# A nanobody against a carboxypeptidase regulatory-like domain

A glutamate on an exposed strand marked this site, offering both its backbone and its side chain for hydrogen bonds. The target was a carboxypeptidase regulatory-like domain-containing protein from Chitinibacteraceae, possibly one domain of it, and the binder was a 120-residue nanobody. All structures and binding effects were model predictions, which experiments might not bear out.

Target sequence: MTRFRKMGTYGALWLALAAPLFAADPAAQPNFVTGGVGDEELASLNAVKPQYNVRLLLTQKDGAYIAGVPVTIVDRKGATVLEAESKGPHLFVQLPDGSYRISATYEGKTLARSVSVKGNAARNVHFAW

Starting nanobody: EVQLVESGGGLVQAGGSLRLSCAASGFSFSGAIATWYRQAPGKEREWVAAILLRGSTYYADSVKGRFTISRDNSKNTVYLQMNSLKPEDTAVYYCNVFVLLVGRPLEEYWGQGTQVTVSS

Backbone model:
């Protein structure tokens, strides 16, 4: 459960039966994870990998992995559905069925790929700089 | 026809400020990543700042804390506020736009640049 902003008022504790403020921002992004720096993070990512149908790998051309990469995903209508920074070479996201464009920017250079998502079939995307 | 027009460059004393603008016509900034680059004489073009579709911003280490990139979608314009300018910031500054429209070829556009000169 992700929580963030509580009402800082007596109202949040006003009635035990009152639902807490839904803690999510209405523009909340889809479920995603990122990381893979070191063996322990990689193992954690591999354990949850089946829950995600879009899976990014971010490297330099020679295969060296990178982190700190801004990633943007837009849908068919041009709306941004994800805007996040990678925390390692991997970023996994669960997207509804549809057509998307995924971009990643490293040292000012933007790369992009189009993907179609249907069901739980995995879409593996490799960006290399 | 797509055009990017940079403006706001000029001569400024060290420690001064300038605000660059990049106005787009022929397309909407919606669905685009905007980036500022600069190129000093005899040097390779270098990345300065980027703003993503939801407004996340990223900066080169050399300008962090001094420069701010922003966007005004109602004016179809991206800005670079440059404060605490140094002679090392002297360069031609270029606006770059990478358009992310699903179902179309990926397109990238460059402006012609605006000169910034910072005197000692």
């Amino acid at each position: 459960m992700t929580r963030f902003r509580k009402m800082g008022t007596y109202g949040a504790l006003w009635l035990a039966l009152a639902a807490p403020l839904f803690a999510a921002d209405p523009a909340a992004q889809p479920n995603f994870v990122t990381g893979g720096v070191g063996d322990e993070e990689l193992a954690s990512l591999n354990a949850v990998k089946p829950q995600y149908n879009v899976r990014l790998l971010l490297t330099q051309k020679d295969g060296a992995y990178i982190a700190g990469v801004p990633v943007t995903i837009v849908d068919r209508k041009g709306a941004t559905v994800l805007e996040a920074e990678s925390k390692g070479p991997h970023l996994f996201v669960q997207l509804p069925d549809g057509s998307y464009r995924i971009s990643a920017t490293y040292e000012g250079k933007t790369l992009a790929r189009s993907v179609s998502v249907k069901g739980n079939a995995a879409r593996n995307v490799h960006f290399a700089w | 026809e797509v055009q990017l027009v940079e403006s706001g460059g000029g001569l400024v004393q060290a420690g001064g400020s300038l605000r660059l603008s990049c106005a787009a016509s022929g397309f909407s900034f919606s669905g685009a990543i905007a980036t500022w680059y600069r190129q000093a004489p005899g040097k390779e073009r270098e990345w300065v700042a980027a703003i993503l579709l939801r407004g996340s911003t990223y900066y080169a280490d050399s300008v962090k804390g001094r420069f701010t990139i922003s966007r005004d979608n109602s004016k179809n314009t991206v800005y670079l506020q440059m404060n605490s300018l140094k002679p090392e910031d002297t360069a031609v500054y270029y606006c770059n736009v990478f358009v992310l429209l699903v179902g179309r070829p990926l397109e990238e556009y460059w402006g012609q640049g605006t000169q910034v000169t910072v005197s000692s």

Numbering runs sequentially along each chain, without an antibody scheme. Each mutant was built on, and compared with, the best design up to that point, called the reference.

## The base of CDR3

Swapping the binder's Glu108 to Asp increased predicted affinity, and this mutant became the reference. Neither residue touched the target steadily. Elsewhere, binder Leu106 gained contact with target Arg113, while Gly55 and Ser56 lost backbone hydrogen bonds to target Glu83 and Val102 left target Tyr100. These shifts did not clearly explain the gain.

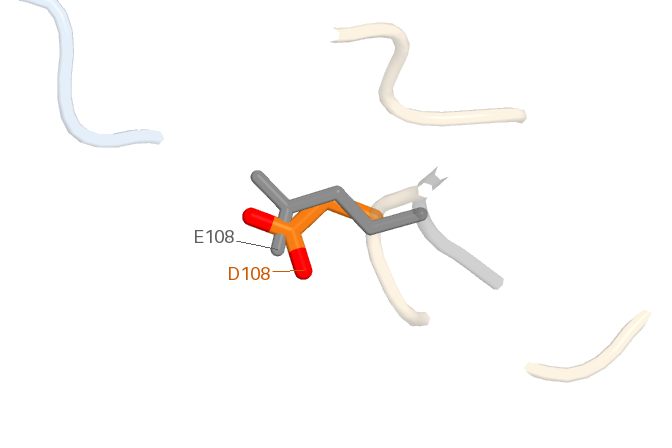
Binder Glu108 to Asp, with no target residue near enough to draw; close-ups show old side chains in gray, new ones in orange and target residues in blue. Dashes in these pictures mark polar contacts in a single prediction; the text counts only contacts that most of the models share.

## CDR2 and the neighboring loops

Leu52 to Arg in CDR2, together with Leu100 to Ser in CDR3, ranked far lower. Leu52 had rested against target Pro70 and Glu83, and Leu100 against target Thr72, Val74 and Ser103. The mutant could not be placed reliably on the target. Losing nonpolar cover at either patch may have been responsible.

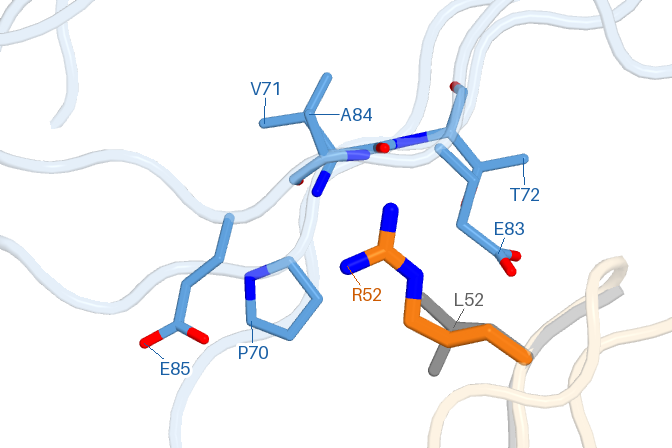
Leu52 to Arg, overlaid on the earlier design's pose, near target Pro70, Thr72, Glu83 and Glu85.

Arg54 to Ser, in CDR2, was predicted to be strongly deleterious. The arginine had lain along target Thr80 and Glu83, hydrogen-bonding to the Thr80 backbone and, through its own backbone, to Glu83. With serine, the binding mode became uncertain. The small side chain probably left too much of this surface uncovered.

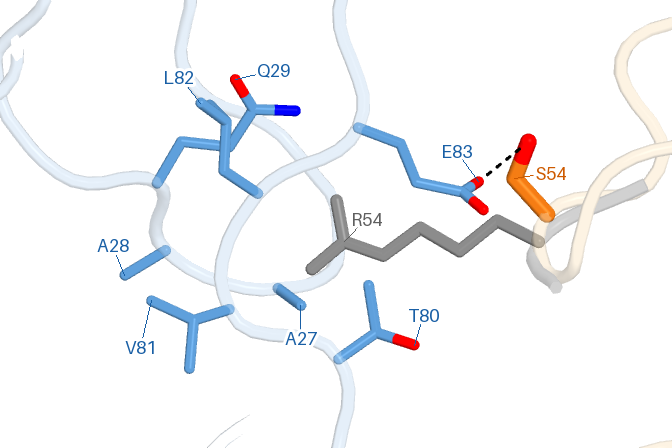
Arg54 to Ser, with target Gln29, Thr80, Leu82 and Glu83.

A mutant combining Gly31 to Arg in CDR1, Arg54 to Leu in CDR2 and Val102 to Pro in CDR3 ranked higher and became the reference. Arg31 hydrogen-bonded to the backbone of target Gly78, where glycine had made no lasting contact. Pro102 kept valine's contact with target Arg76 and added Gly78. Leu54 gave up the bond to Thr80 but still covered Thr80 and Glu83 and kept its backbone bond, while binder Ser56 regained its own backbone bond to Glu83. No single swap could be credited, but the contrast with serine suggested that position 54 needed bulk more than charge.

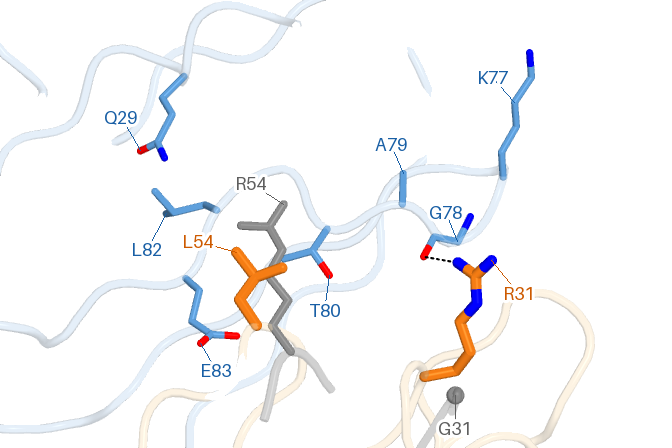
Arg54 to Leu and Gly31 to Arg, with target Lys77, Gly78, Thr80 and Glu83.

Predicted affinity decreased sharply with Leu53 to Tyr in CDR2. Leucine had sat against target Thr72, its backbone bonded to Glu83. Tyrosine kept both interactions and also reached target Val74 and Thr80, but binder Ser56 lost its backbone bond to Glu83. The rigid ring may have pushed the loop out of its preferred fit, despite covering more surface.

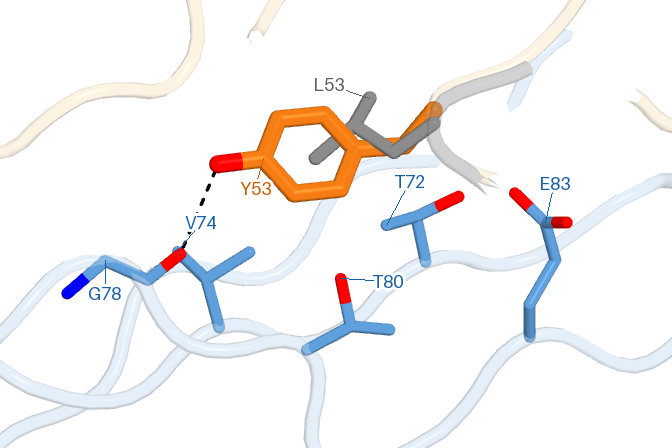
Leu53 to Tyr, with target Thr72, Val74, Thr80 and Glu83.

Tyr58 to Phe in CDR2, with Pro102 to Ser and Arg104 to Gln in CDR3, ranked lower. Phe58 stayed on target Pro70 and added Glu85, and Gln104 retained the backbone bond to target Arg101. Binder Tyr37 gained a bond to the target's Lys109 backbone, and Ser56 settled against Glu83. Ser102, however, kept Arg76 but lost Gly78. That loss, or a looser loop without proline, could have been the cost, though the swaps were not separated.

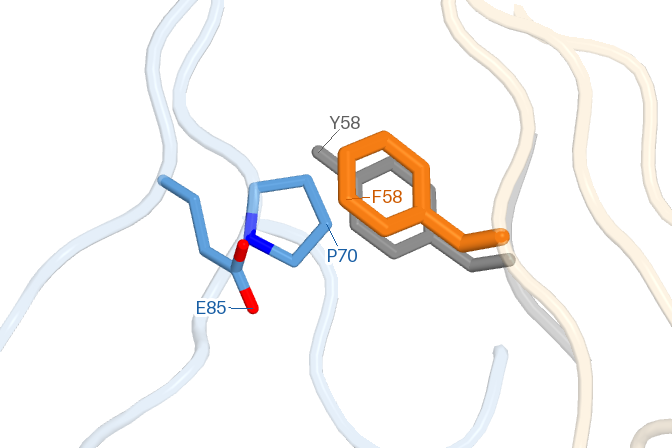
Tyr58 to Phe, with target Pro70 and Glu85.

The CDR2 combination of Leu52 to Val, Gly55 to Arg and Ser56 to Arg caused a large decrease in predicted affinity. The shorter Val52 still met target Glu83 but no longer reached Pro70. Arg55, like glycine, only grazed Glu83. Arg56 exchanged serine's backbone and side-chain bonds to Glu83 for a salt bridge with target Glu85, and Tyr37 again bonded to the target's Lys109 backbone. The new charge pair apparently could not make up for the lost close fit.

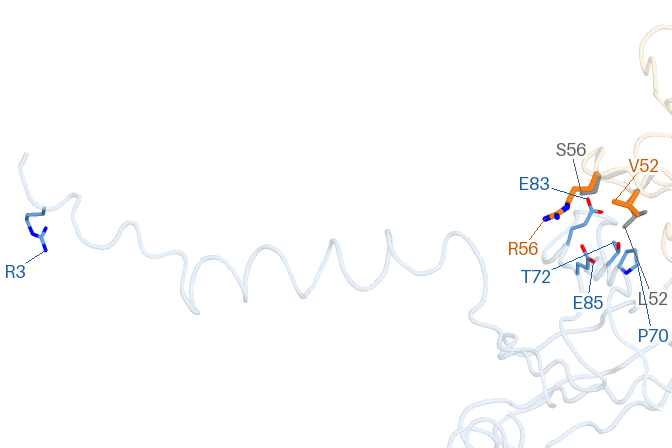
Leu52 to Val and Ser56 to Arg, with target Pro70, Thr72, Glu83 and Glu85.

Leu52 to Asn with Tyr58 to Ile, both in CDR2, also ranked far lower. Both original side chains had leaned on target Pro70, and Leu52 on Glu83 as well. No dependable arrangement emerged for this mutant. A polar amide and a branched side chain in place of a flat ring were plausibly poor partners for the nonpolar proline.

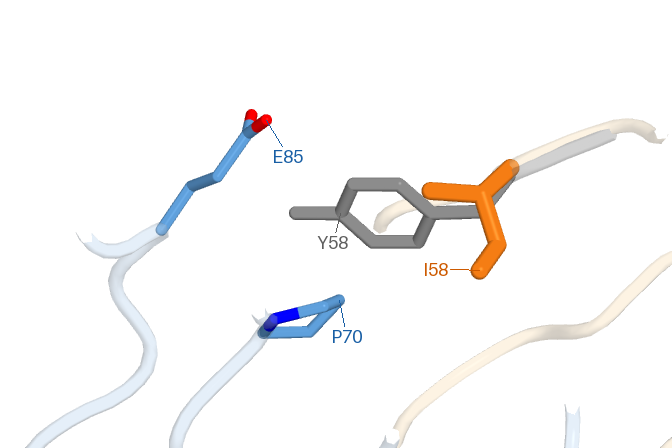
Tyr58 to Ile, overlaid on the earlier design's pose, near target Pro70 and Glu85.

## Loop backbones in CDR1, CDR2 and CDR3

Val99 to Pro, in CDR3, was predicted to be beneficial and was carried forward. Neither residue made sustained contact with the target, so contacts offered no explanation. Proline may have stiffened the loop between Phe98 and Leu100, both of which faced the target.

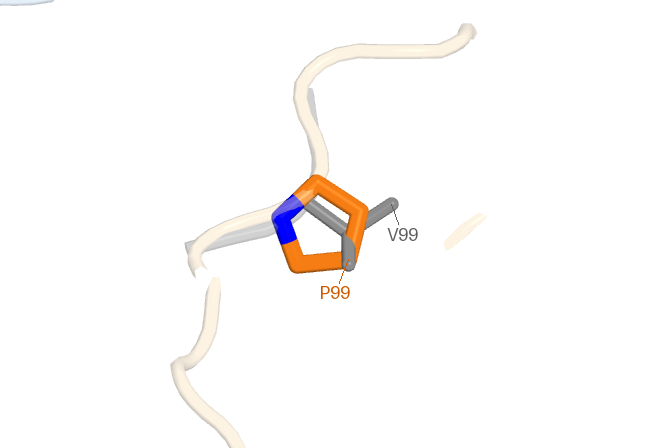
Val99 to Pro, with no target residue near enough to draw.

Leu52 to Pro, in CDR2, decreased predicted affinity. Where leucine had fitted against target Pro70 and Glu83, proline only brushed those residues and Thr72. Binder Ser56 also lost its backbone and side-chain bonds to Glu83. This single swap suggested that Leu52 both filled space and helped position the loop.

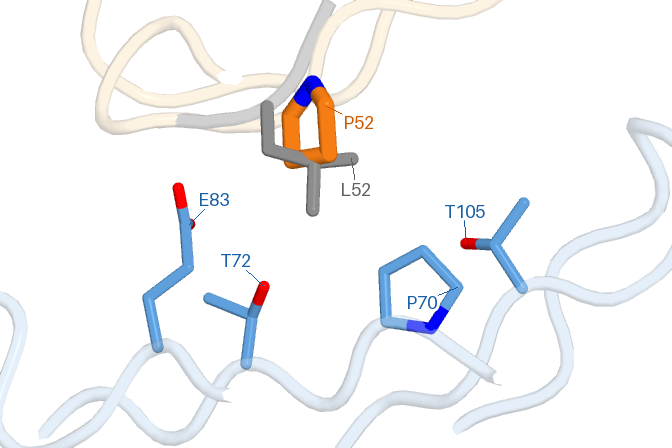
Leu52 to Pro, with target Pro70, Thr72, Glu83 and Thr105.

Phe29 to Leu in CDR1, paired with Leu101 to Asp in CDR3, increased predicted affinity and gave a new reference. Position 29 had no persistent target contact either way. Binder Asp101 kept leucine's backbone bond to target Arg101, and binder Arg31 came to rest against target Gly78. An acid might suit the nearby target arginines, but no salt bridge appeared, and neither swap was tested alone.

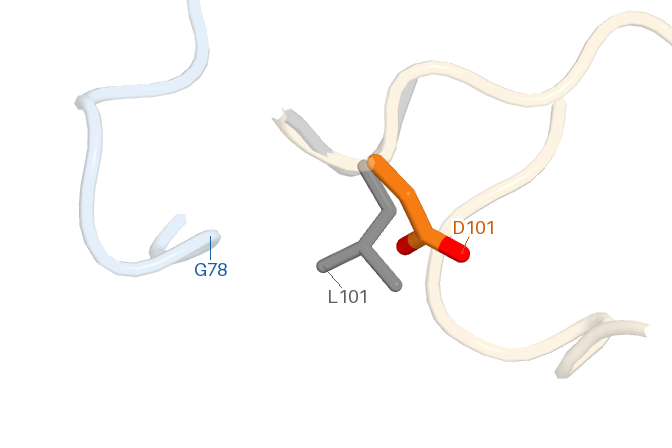
Leu101 to Asp, with target Gly78.

## Side chains over the target's strands

Phe98 to His, in CDR3, ranked lower. Phenylalanine had spanned target Thr110 and Ala112, whereas histidine reached only Thr110. The smaller, more polar ring was probably a poorer cover for their methyl groups.

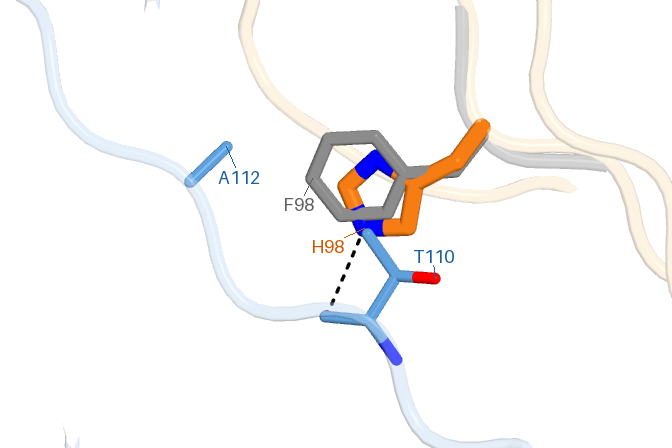
Phe98 to His, with target Thr110 and Ala112.

Leu53 to Tyr in CDR2, repeated on the newer reference, was again predicted to be deleterious, though less severely. Tyrosine kept target Thr72, added Val74 and bonded to the Gly78 backbone. Binder Arg31 left Gly78 to bond with the target's Lys77 backbone, Pro102 also met Lys77, and Tyr58 bonded to target Glu85. However, both Tyr53 and Ser56 lacked the reference's backbone bonds to Glu83, again suggesting that the ring displaced CDR2.

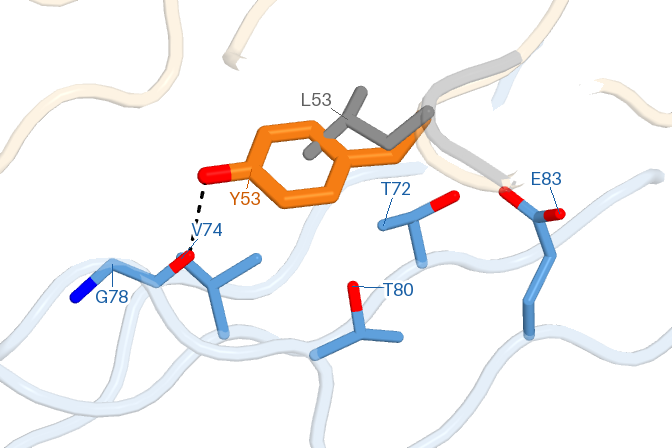
Leu53 to Tyr on the newer reference, with target Thr72, Val74, Gly78 and Glu83.

Leu53 to Gln was predicted to be neutral, and the reference stayed unchanged. Glutamine preserved the backbone bond to target Glu83 and the contact with Thr72, adding a hydrogen bond to Thr72 and contact with Thr80. Binder Leu52 gained Thr72 as Leu100 lost it. Position 53 thus seemed to accept a flexible polar side chain more readily than a large ring.

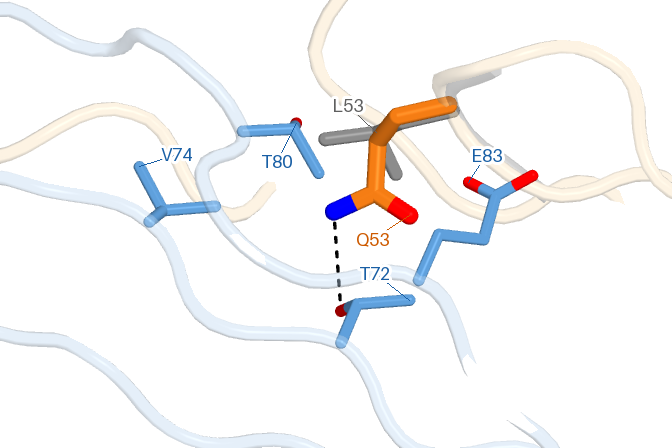
Leu53 to Gln, with target Thr72, Val74, Thr80 and Glu83.

Thr35 to Met in CDR1, with Leu52 to Ile and Ser56 to Ile in CDR2, ranked far lower. Met35 lay against target Gly108, which threonine had only skimmed. Ile52 kept target Glu83 but, like valine, lost Pro70. Ile56 had no hydroxyl to offer Glu83, lost the backbone bond too and hardly met that residue. The CDR2 losses were the likelier cause, though no swap was isolated.

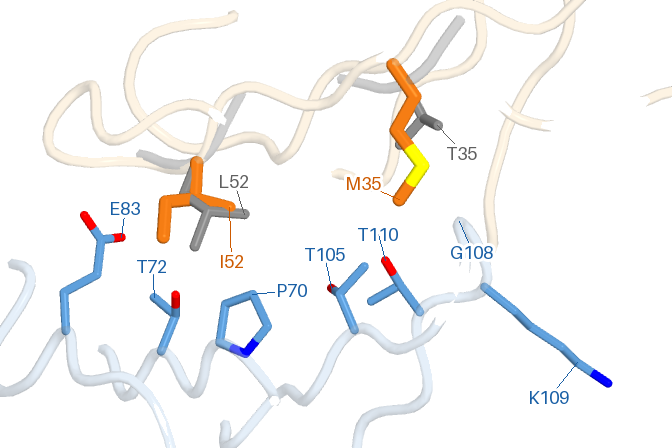
Leu52 to Ile and Thr35 to Met, with target Pro70, Glu83 and Gly108.

## The whole interface

The best design was the mutant that added Phe29 to Leu and Leu101 to Asp. It also carried Gly31 to Arg, Arg54 to Leu, Val99 to Pro, Val102 to Pro and Glu108 to Asp. It ranked far higher than the start, and its interface was predicted with confidence.

Final nanobody: EVQLVESGGGLVQAGGSLRLSCAASGFSLSRAIATWYRQAPGKEREWVAAILLLGSTYYADSVKGRFTISRDNSKNTVYLQMNSLKPEDTAVYYCNVFPLDPGRPLEDYWGQGTQVTVSS

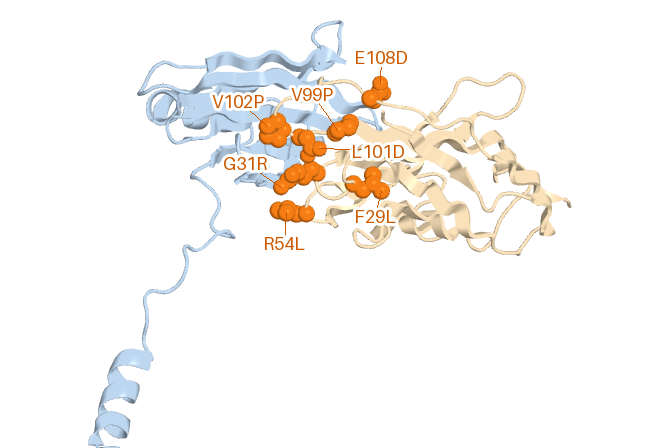
The final complex, with the target in pale blue, the binder in pale orange and side chains differing from the start as orange spheres.

The predictions favored a CDR2 fitted closely to target Glu83, with backbone bonds from binder positions 53, 54 and 56 and a small hydroxyl side chain at 56. Leucine suited position 52, reaching target Pro70 alongside Tyr58; every mutant that replaced it ranked lower. Position 53 took leucine or glutamine against target Thr72, and position 54 took a sizeable side chain over target Thr80.

In CDR3, the favored design placed nonpolar Phe98 over target Thr110 and Ala112, Leu100 over Thr72, Val74 and Ser103, and Leu106 over Arg101, Ala112 and Arg113. Prolines fitted at binder positions 99 and 102, while the backbones of 101 and 104 bonded to target Arg101. Binder Arg31 met target Gly78, and framework Tyr37 and Trp47, never varied, held the target's Glu107–Gly108 loop.

The predictions argued against tyrosine at 53, serine at 54, proline at 52 and histidine at 98 and, less certainly, against bulky residues at 56. Added contacts generally did not pay when the fit around target Pro70 and Glu83 was lost.